# Editing an antibody Fv against a thymidylate kinase-like protein

The target is a thymidylate kinase-like domain-containing protein from the Parcubacteria group.

Target sequence: MLIVIDGIDGTGKTTQTEYLIKNLKKAGYAVETLDFPHYQNFFGQMVRQYLAGEFGNIDQVDPHLATMLYALDRWQTKNKIQKWLKQKKVVVLARYTTANLIHQAIKVPASKRADFQNWIENLEYEILGLPKPDLVVCLYLPARMAYTLITKRGRPKDIHEADIMHLNAAANQALKLCRQHKTWRLLRCHRGNTILSREEVAKQLWRLTAPFI

Starting Fv, with heavy (H:) and light (L:) chains each numbered sequentially: VH: DVQLQESGPSLVKPSQTLSLTCSVTGDSISSGSWSWIRKFPGNRLEYMGYVSQYGYTDYNPSLKSRISITRDTSKNQYYLDLNSVTTEDTATYYCANYGLAYWGQGTLVTVSA VL: DIVLTQSPATLSVTPGNSVSLSCRASQSEDIEVHWYQQKSHESPRLLIKFTIFLQSGIPSRFSGSGSGTDFTLSINSVETEDFGMYFCQQFNDDPYTFGGGTKLEIK

Computed backbone of the complex, before any changes:
Amino acid sequence: MLIVIDGIDGTGKTTQTEYLIKNLKKAGYAVETLDFPHYQNFFGQMVRQYLAGEFGNIDQVDPHLATMLYALDRWQTKNKIQKWLKQKKVVVLARYTTANLIHQAIKVPASKRADFQNWIENLEYEILGLPKPDLVVCLYLPARMAYTLITKRGRPKDIHEADIMHLNAAANQALKLCRQHKTWRLLRCHRGNTILSREEVAKQLWRLTAPFI
Amino acid sequence: DVQLQESGPSLVKPSQTLSLTCSVTGDSISSGSWSWIRKFPGNRLEYMGYVSQYGYTDYNPSLKSRISITRDTSKNQYYLDLNSVTTEDTATYYCANYGLAYWGQGTLVTVSA
Amino acid sequence: DIVLTQSPATLSVTPGNSVSLSCRASQSEDIEVHWYQQKSHESPRLLIKFTIFLQSGIPSRFSGSGSGTDFTLSINSVETEDFGMYFCQQFNDDPYTFGGGTKLEIK
Repeated sequence: MLIVIDGIDGTGKTTQTEYLIKNLKKAGYAVETLDFPHYQNFFGQMVRQYLAGEFGNIDQVDPHLATMLYALDRWQTKNKIQKWLKQKKVVVLARYTTANLIHQAIKVPASKRADFQNWIENLEYEILGLPKPDLVVCLYLPARMAYTLITKRGRPKDIHEADIMHLNAAANQALKLCRQHKTWRLLRCHRGNTILSREEVAKQLWRLTAPFI
Repeated sequence: DVQLQESGPSLVKPSQTLSLTCSVTGDSISSGSWSWIRKFPGNRLEYMGYVSQYGYTDYNPSLKSRISITRDTSKNQYYLDLNSVTTEDTATYYCANYGLAYWGQGTLVTVSA
Repeated sequence: DIVLTQSPATLSVTPGNSVSLSCRASQSEDIEVHWYQQKSHESPRLLIKFTIFLQSGIPSRFSGSGSGTDFTLSINSVETEDFGMYFCQQFNDDPYTFGGGTKLEIK
């Protein structure tokens, strides 16, 4: 069983992954986890260099190149993930192939995005042979709420348009992917204009995942 | 402090290509994404398209294959070409950054025989 | 295409009074709207971005609110320089679209 927790920045992916792992262990399951990028590996180090600007300005690096770096980082862990799945463990990944489908895909115009998504899926699952997730849970907040949490208590003096435009595109892409894929589930970390507590989000995450295990 | 300014002809004949230039100062165009917008008589605004910081373009389907947006990073300029114009393309044309926080002054382009 | 419907088309107000301008999206939820002012012979000016954030340099009498498909631009104590056209706009789906506008005029 391969479960992926993903979502836009500011949604508390790490905290929710920890809650889910605790609940799975309480229910008697053997659980393994990884977080990506895996910076200790060769291609994880290449991702770190990419993020540091060693391949040029991040905003100018072609999204196909960035996609390949992240995919190769995951490929280095493929055999470990496959071994755990053969051992019938529950594998919980914080970000997986799903991060490319959300964050790299939004770097291309909407009219080209479907073809780019198909290319990402072919690269990750067919060419590199990474296992497909059984369940993807996308933690979601509207861009204005996510931006407020990232930049303090909702008082940014001067909003940088590129940052919130990126969050908005990522949020919209996550919504779209959840509508397109039956194995993707959206988890709203808000109710109306109110941000849910981490405990309430964890309860909903458990309700979404328990039927699959 | 980003500033944008449109330049080009104010009169274009039907069936010709409308070509406009946007000159950007105060930021490099290679680090951002840049848009063209037009306002028709009667106050209707239309988003025409953009060129991304990666060089990709996206166009309003209403303009189909008539539109081309290109850039020259060495001149810090980007361009609008609209082919096969008709009198219905008469509008005020604006260049703007992708987030539409910074706009040029606008240039009225009239399409008439 | 996301259709943005602004109402009313024209709003007459005495300076000093407060007003609210409406923008409704054809999509069900999860949209952010941006608000622009355009005075005669000027370029559009960004007032509010992402529904609630006031653009730098815009007076605090302007505010934005809303969620789902219903959005509001509020102007507390309208001043004479506030008269003109107001447009809402979205970046949530291609093509990006503007509302039809609301004309704010002196009563």

All structures and binding outcomes here are computed predictions, not measurements.

## Round 1: L:Phe50 to Trp and L:Ile52 to Lys

These edits leave the Fv a far weaker predicted binder than the starting design, which remains the current lead. In CDR-L2, L:Phe50 rests against Ile164, Met165 and Asn168, and L:Ile52 against Arg144 (unprefixed residues are the target's). The variant has no reliable docked structure, so its contacts are unknown. Tryptophan may be too bulky, or lysine may repel Arg144.

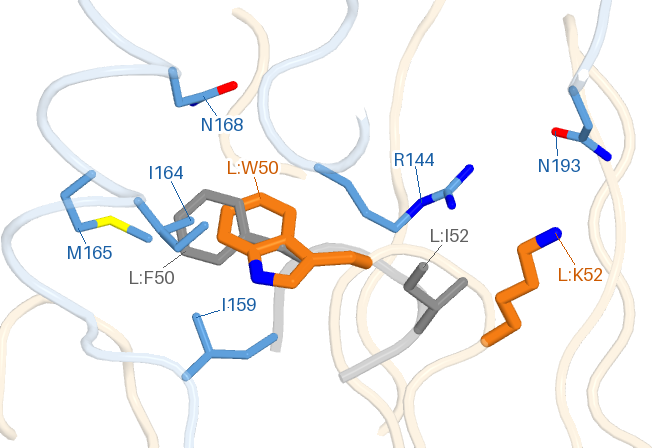
L:Phe50 to Trp and L:Ile52 to Lys near Arg144, Ile164, Met165 and Asn168, with old side chains gray, new ones orange and target residues blue. The close-ups each come from a single predicted structure, whose polar contacts are dashed; the text goes by what most predictions agree on, which may be fewer bonds.

## Round 2: H:Tyr54 to Lys and L:Glu29 to Trp

If the binder takes both edits, its complex is expected to form far less readily. In the current lead, H:Tyr54 of CDR-H2 lies against Asp59, Gln60, Val61, Pro63 and Lys107, while L:Glu29 of CDR-L1 forms a salt bridge with Arg188. The variant cannot be placed with confidence. Losing either the broad ring or the charge pair could be responsible.

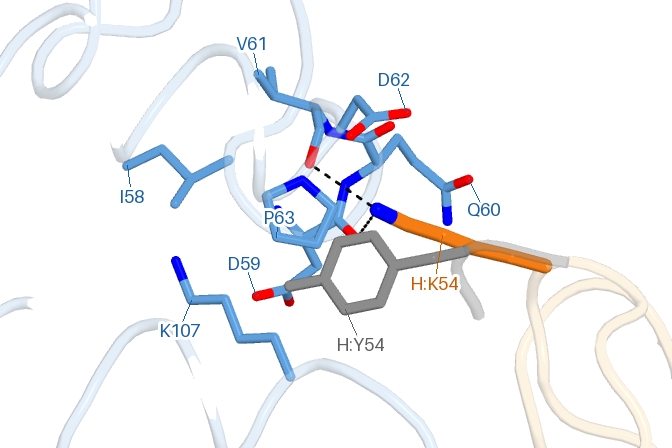
H:Tyr54 to Lys beside Asp59, Gln60, Val61, Pro63 and Lys107.

## Round 3: L:Phe50 to Val, L:Ile52 to Asp and L:Asn92 to Ser

As I read the prediction, this trio is a large loss for binding. It alters both CDR-L2 contacts from round 1, along with L:Asn92 of CDR-L3, which hydrogen-bonds to Asn172. No dependable binding mode emerges. Valine and serine may be too short to reach their partners, and an acid near Arg144 does not rescue the combination.

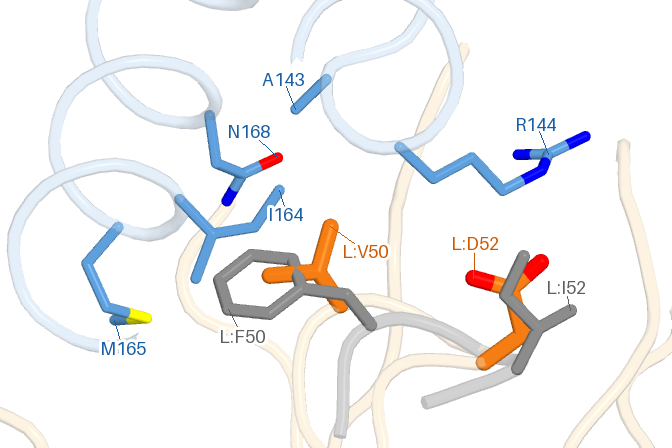
L:Phe50 to Val and L:Ile52 to Asp near Arg144, Ile164, Met165 and Asn168.

## Round 4: H:Gln53 to Tyr, H:Asn97 to Arg and L:Gln55 to Arg

With these edits, the binder ends up binding far worse in the model. H:Gln53 of CDR-H2 originally touches Asp59, whereas H:Asn97 of CDR-H3 and L:Gln55 of CDR-L2 have no stable target partner. The variant's placement is uncertain. The larger side chains might crowd the interface or disturb the binder's own loops.

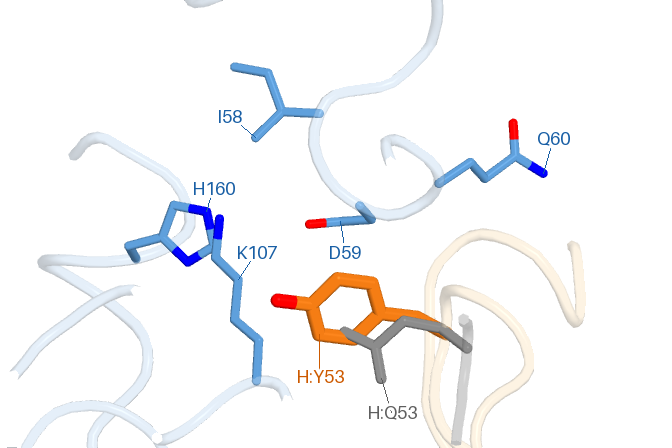
H:Gln53 to Tyr near Ile58, Asp59 and Gln60.

## Round 5: H:Gln53 to Ser

The serine variant's predicted binding is far stronger than that of the current lead, which it replaces. Serine keeps the contact with Asp59 and adds a hydrogen bond to its backbone. A short side chain probably holds its hydroxyl at a suitable distance from this target loop, with less flexibility to give up than glutamine. The gain comes despite H:Tyr56 losing its hydrogen bond to Asp62.

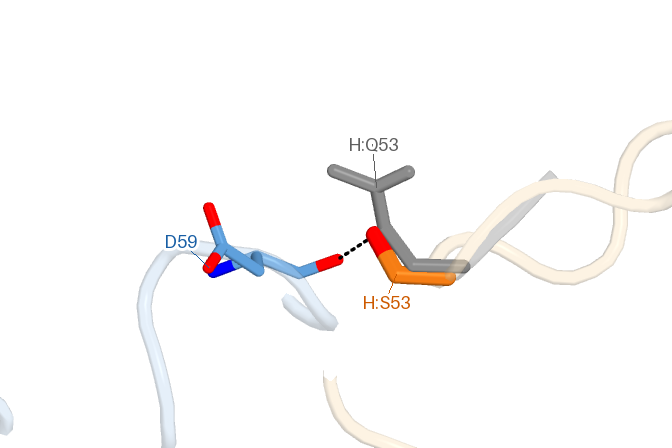
H:Gln53 to Ser beside Asp59.

## Round 6: H:Ser31 to Leu, H:Ser53 to Ala and L:Phe91 to Lys

This set leaves the Fv a much weaker binder by prediction, with no trustworthy docking. H:Ser31 of CDR-H1 only grazes Asn57, Asp59 and Gln60. Alanine at H:53 removes the hydroxyl that bonds to Asp59, and lysine at L:91 in CDR-L3 puts a charge where a ring meets nonpolar Met165. The individual costs cannot be separated.

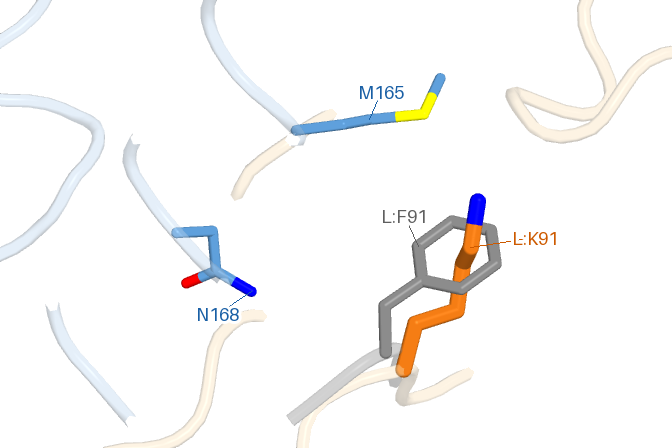
L:Phe91 to Lys near Met165 and Asn168.

## Round 7: L:Glu32 to Gln, L:Lys49 to Asn and L:Thr51 to Gln

If the binder undergoes these edits, the modelled complex forms far less readily. L:Glu32 of CDR-L1 forms a salt bridge with Arg144 and hydrogen-bonds to the backbone of Ala143 and Arg144. Neutral glutamine retains only a hydrogen bond to Arg144. Framework position L:49 loses its faint contact with Glu161, and L:51 still just brushes Arg144.

Across the interface, H:Ser30 and H:Ser53 lose their hydrogen bonds to Gln60 and Asp59, although H:Phe- and Tyr-sized rings nearby can shift, and here H:Tyr54 and H:Tyr56 gain contacts. The missing salt bridge is a plausible cause, but it is not tested alone.

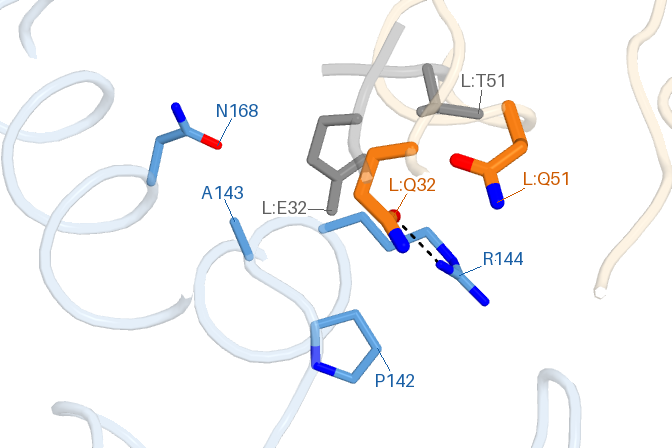
L:Glu32 to Gln and L:Thr51 to Gln near Ala143 and Arg144.

## Round 8: L:Thr51 to Val and L:Asp94 to Ile

I read this pair as a predicted loss for binding. Valine at L:51 in CDR-L2 sits more firmly against Arg144, but isoleucine at L:94 in CDR-L3 nearly loses the contact that aspartate makes with Ala110. H:Asp58 and L:Phe50 gain contacts too, so the contacts alone do not explain the decline. Position L:94 may prefer a polar side chain.

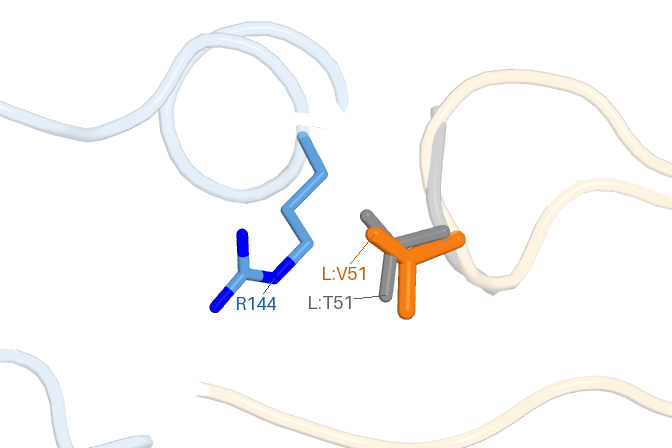
L:Thr51 to Val beside Arg144.

## Round 9: H:Ala101 to Leu

As for this edit, the binder is computed to bind worse. The CDR-H3 alanine lightly touches Glu161, while leucine finds no lasting partner, so its added bulk supplies no packing. L:Glu29 gains a salt bridge with Arg179, and the reason for the net loss is unclear.

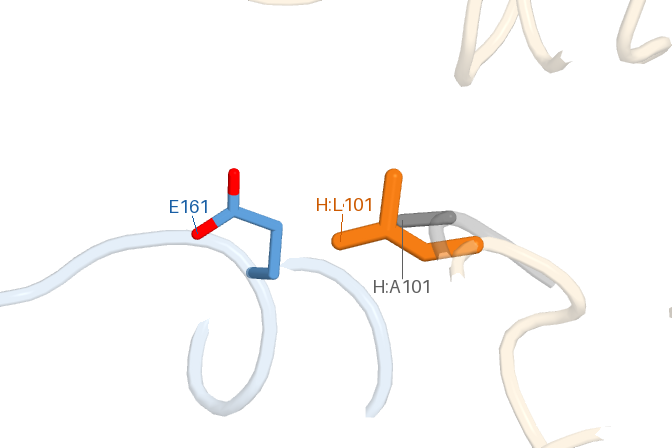
H:Ala101 to Leu near Glu161.

## Round 10: H:Tyr54 to Lys, H:Thr57 to Asp and L:Asn92 to Tyr

This variant's predicted binding is far weaker than that of the current lead, and its orientation on the target is unresolved. The edits remove the H:54 ring, add a charge where H:Thr57 skims Pro109, and replace the amide that bonds to Asn172. Both variants with lysine at H:54 fare badly, perhaps because it faces Lys107, but both carry other edits.

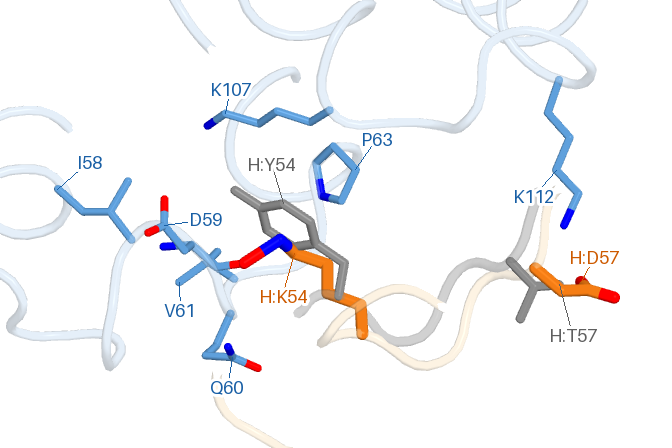
H:Tyr54 to Lys and H:Thr57 to Asp near Asp59, Pro63, Lys107 and Lys112.

## Round 11: L:Asp30 to Glu and L:Phe50 to Leu

These edits leave the Fv a stronger predicted binder, and it becomes the current lead. Glutamate at L:30 in CDR-L1 keeps the salt bridge with Arg188 but gives up contact with Leu175. Leucine at L:50 keeps Ile164 and trades Met165 and Asn168 for Ala143, Arg144 and Tyr147. Meanwhile, L:Asn92 gains a hydrogen bond to Asn168, L:Lys49 meets Ile164, and H:Ala101 settles against Glu161.

Leucine may fit between these helices better than a rigid ring while reaching further than valine. Still, the credit belongs to the pair.

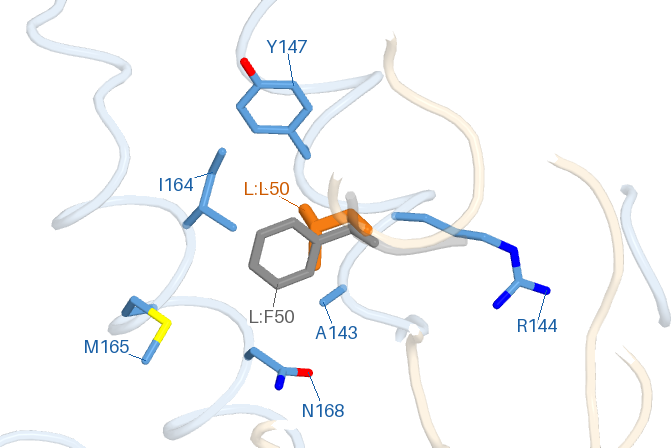
L:Phe50 to Leu among Ala143, Arg144, Tyr147, Ile164, Met165 and Asn168.

## Round 12: H:Tyr54 to Phe

If the binder takes this edit, the complex is expected to form about as readily, and the current lead stays. Phenylalanine contacts Asp59, Gln60, Val61, Pro63 and Lys107 just as tyrosine does. The ring appears to do the work, with the hydroxyl dispensable.

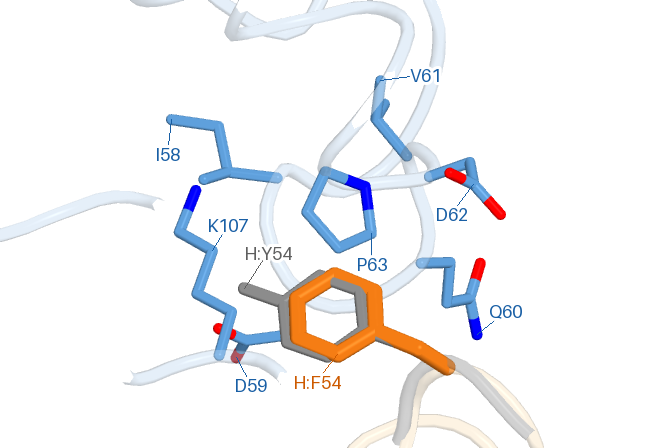
H:Tyr54 to Phe beside Asp59, Gln60, Val61, Pro63 and Lys107.

## Round 13: H:Tyr54 to Phe and L:Asp94 to Glu

To my eye, this pair is a non-event for predicted binding, and it is not kept. The H:54 ring holds its partners, and glutamate rests on Ala110 as aspartate does, without finding a charge partner. H:Tyr50 gains contact with Pro109, while L:Asn92 packs less closely against Asn172.

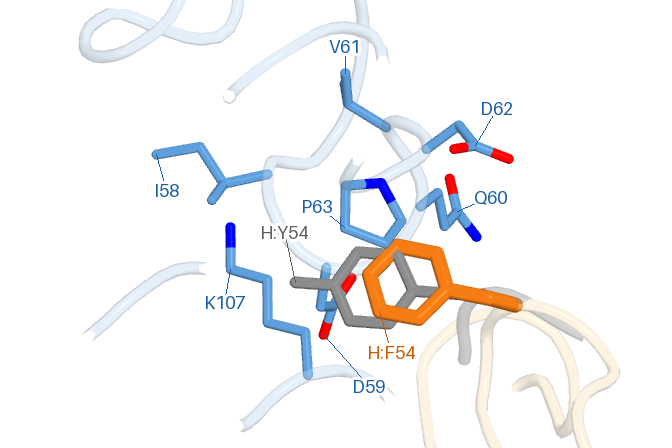
H:Tyr54 to Phe, from the two-edit variant, near Gln60, Pro63 and Lys107.

## Round 14: H:Tyr54 to Phe, H:Asp58 to Gly and L:Asp94 to Glu

With this combination, the binder ends up binding better in the prediction, and all three edits enter the current lead. Only the CDR-H2 glycine distinguishes it from round 13, so that edit makes the difference in this background.

Glycine gives up aspartate's hydrogen bond to Ser111 and most of its contact with Pro109. However, L:Glu94 now hydrogen-bonds to the Ala110 backbone and forms a salt bridge with Arg113. H:Tyr56 regains its bond to Asp62, H:Tyr50 meets Pro109, and H:Phe54 keeps the ring contacts. Removing H:Asp58 may relieve crowding or repulsion between acids, letting L:Glu94 reach the arginine. Giving up a contact can pay when neighbors make better ones.

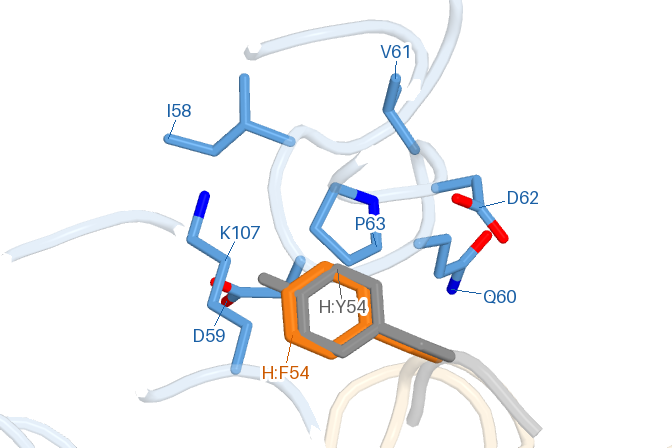
H:Tyr54 to Phe, from the three-edit variant, near Gln60, Asp62, Pro63 and Lys107.

## Round 15: H:Ala101 to Ile

The isoleucine variant's computed binding is on par with that of the current lead, which stays. Alanine's contact with Glu161 disappears, while L:Glu94 gains one with Pro109. Like leucine in round 9, isoleucine finds no steady partner, though the contacts do not explain why it is better tolerated.

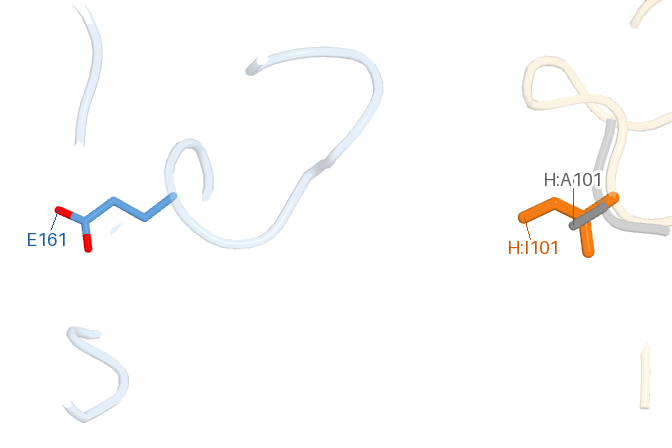
H:Ala101 to Ile near Glu161.

## Round 16: L:Lys49 to Val

This edit leaves the Fv an about equally good predicted binder and is not carried forward. Valine lies against Ile164 as lysine does, suggesting that this framework contact depends on hydrocarbon rather than charge. New contacts from L:Leu50 to Asn168 and from L:Glu94 to Pro109 bring no clear benefit.

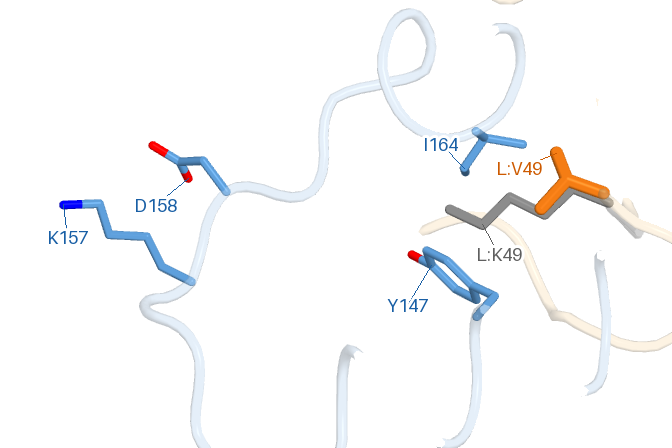
L:Lys49 to Val near Tyr147 and Ile164.

## The final design and what the target favors

The best design is the one from round 14, predicted to bind far better than the start, with a confidently modelled interface. It carries H:Gln53 to Ser, H:Tyr54 to Phe, H:Asp58 to Gly, L:Asp30 to Glu, L:Phe50 to Leu and L:Asp94 to Glu.

Final sequence: VH: DVQLQESGPSLVKPSQTLSLTCSVTGDSISSGSWSWIRKFPGNRLEYMGYVSSFGYTGYNPSLKSRISITRDTSKNQYYLDLNSVTTEDTATYYCANYGLAYWGQGTLVTVSA VL: DIVLTQSPATLSVTPGNSVSLSCRASQSEEIEVHWYQQKSHESPRLLIKLTIFLQSGIPSRFSGSGSGTDFTLSINSVETEDFGMYFCQQFNDEPYTFGGGTKLEIK

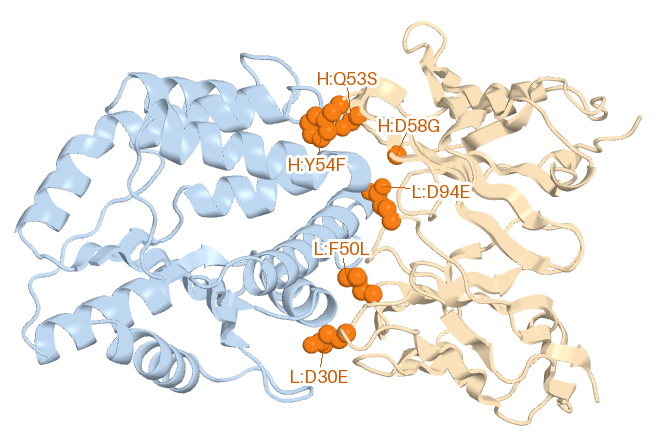
The whole final complex, with the target pale blue, the binder pale orange and side chains that differ from the start as orange spheres.

On the heavy chain, the predictions favor serine at H:53 for the Asp59 backbone and an aromatic ring at H:54 against Val61, Pro63 and their neighbors. H:Ser30 bonds to Gln60, and H:Tyr56 to Asp62 and His64. Glycine is favored at H:58 when L:94 is glutamate.

On the light chain, they favor acids facing the target's basic residues: L:Glu29 with Arg179, L:Glu30 with Arg188, L:Glu32 with Arg144, L:Asp93 with Lys176 and L:Glu94 with Arg113. Nonpolar L:Leu50, L:Ile52 and L:Phe53 cover the patch around Arg144 and Tyr147. L:Phe91 joins H:Tyr98 against Met165, and the L:Asn92 amide bonds to Asn168 and Asn172.

Larger nonpolar side chains at H:101 offer no predicted gain. The predictions also discourage charges at H:54, L:52 or L:91, removing the acids at L:29, L:32 or L:94, and replacing L:Asn92, although these warnings all come from combined edits.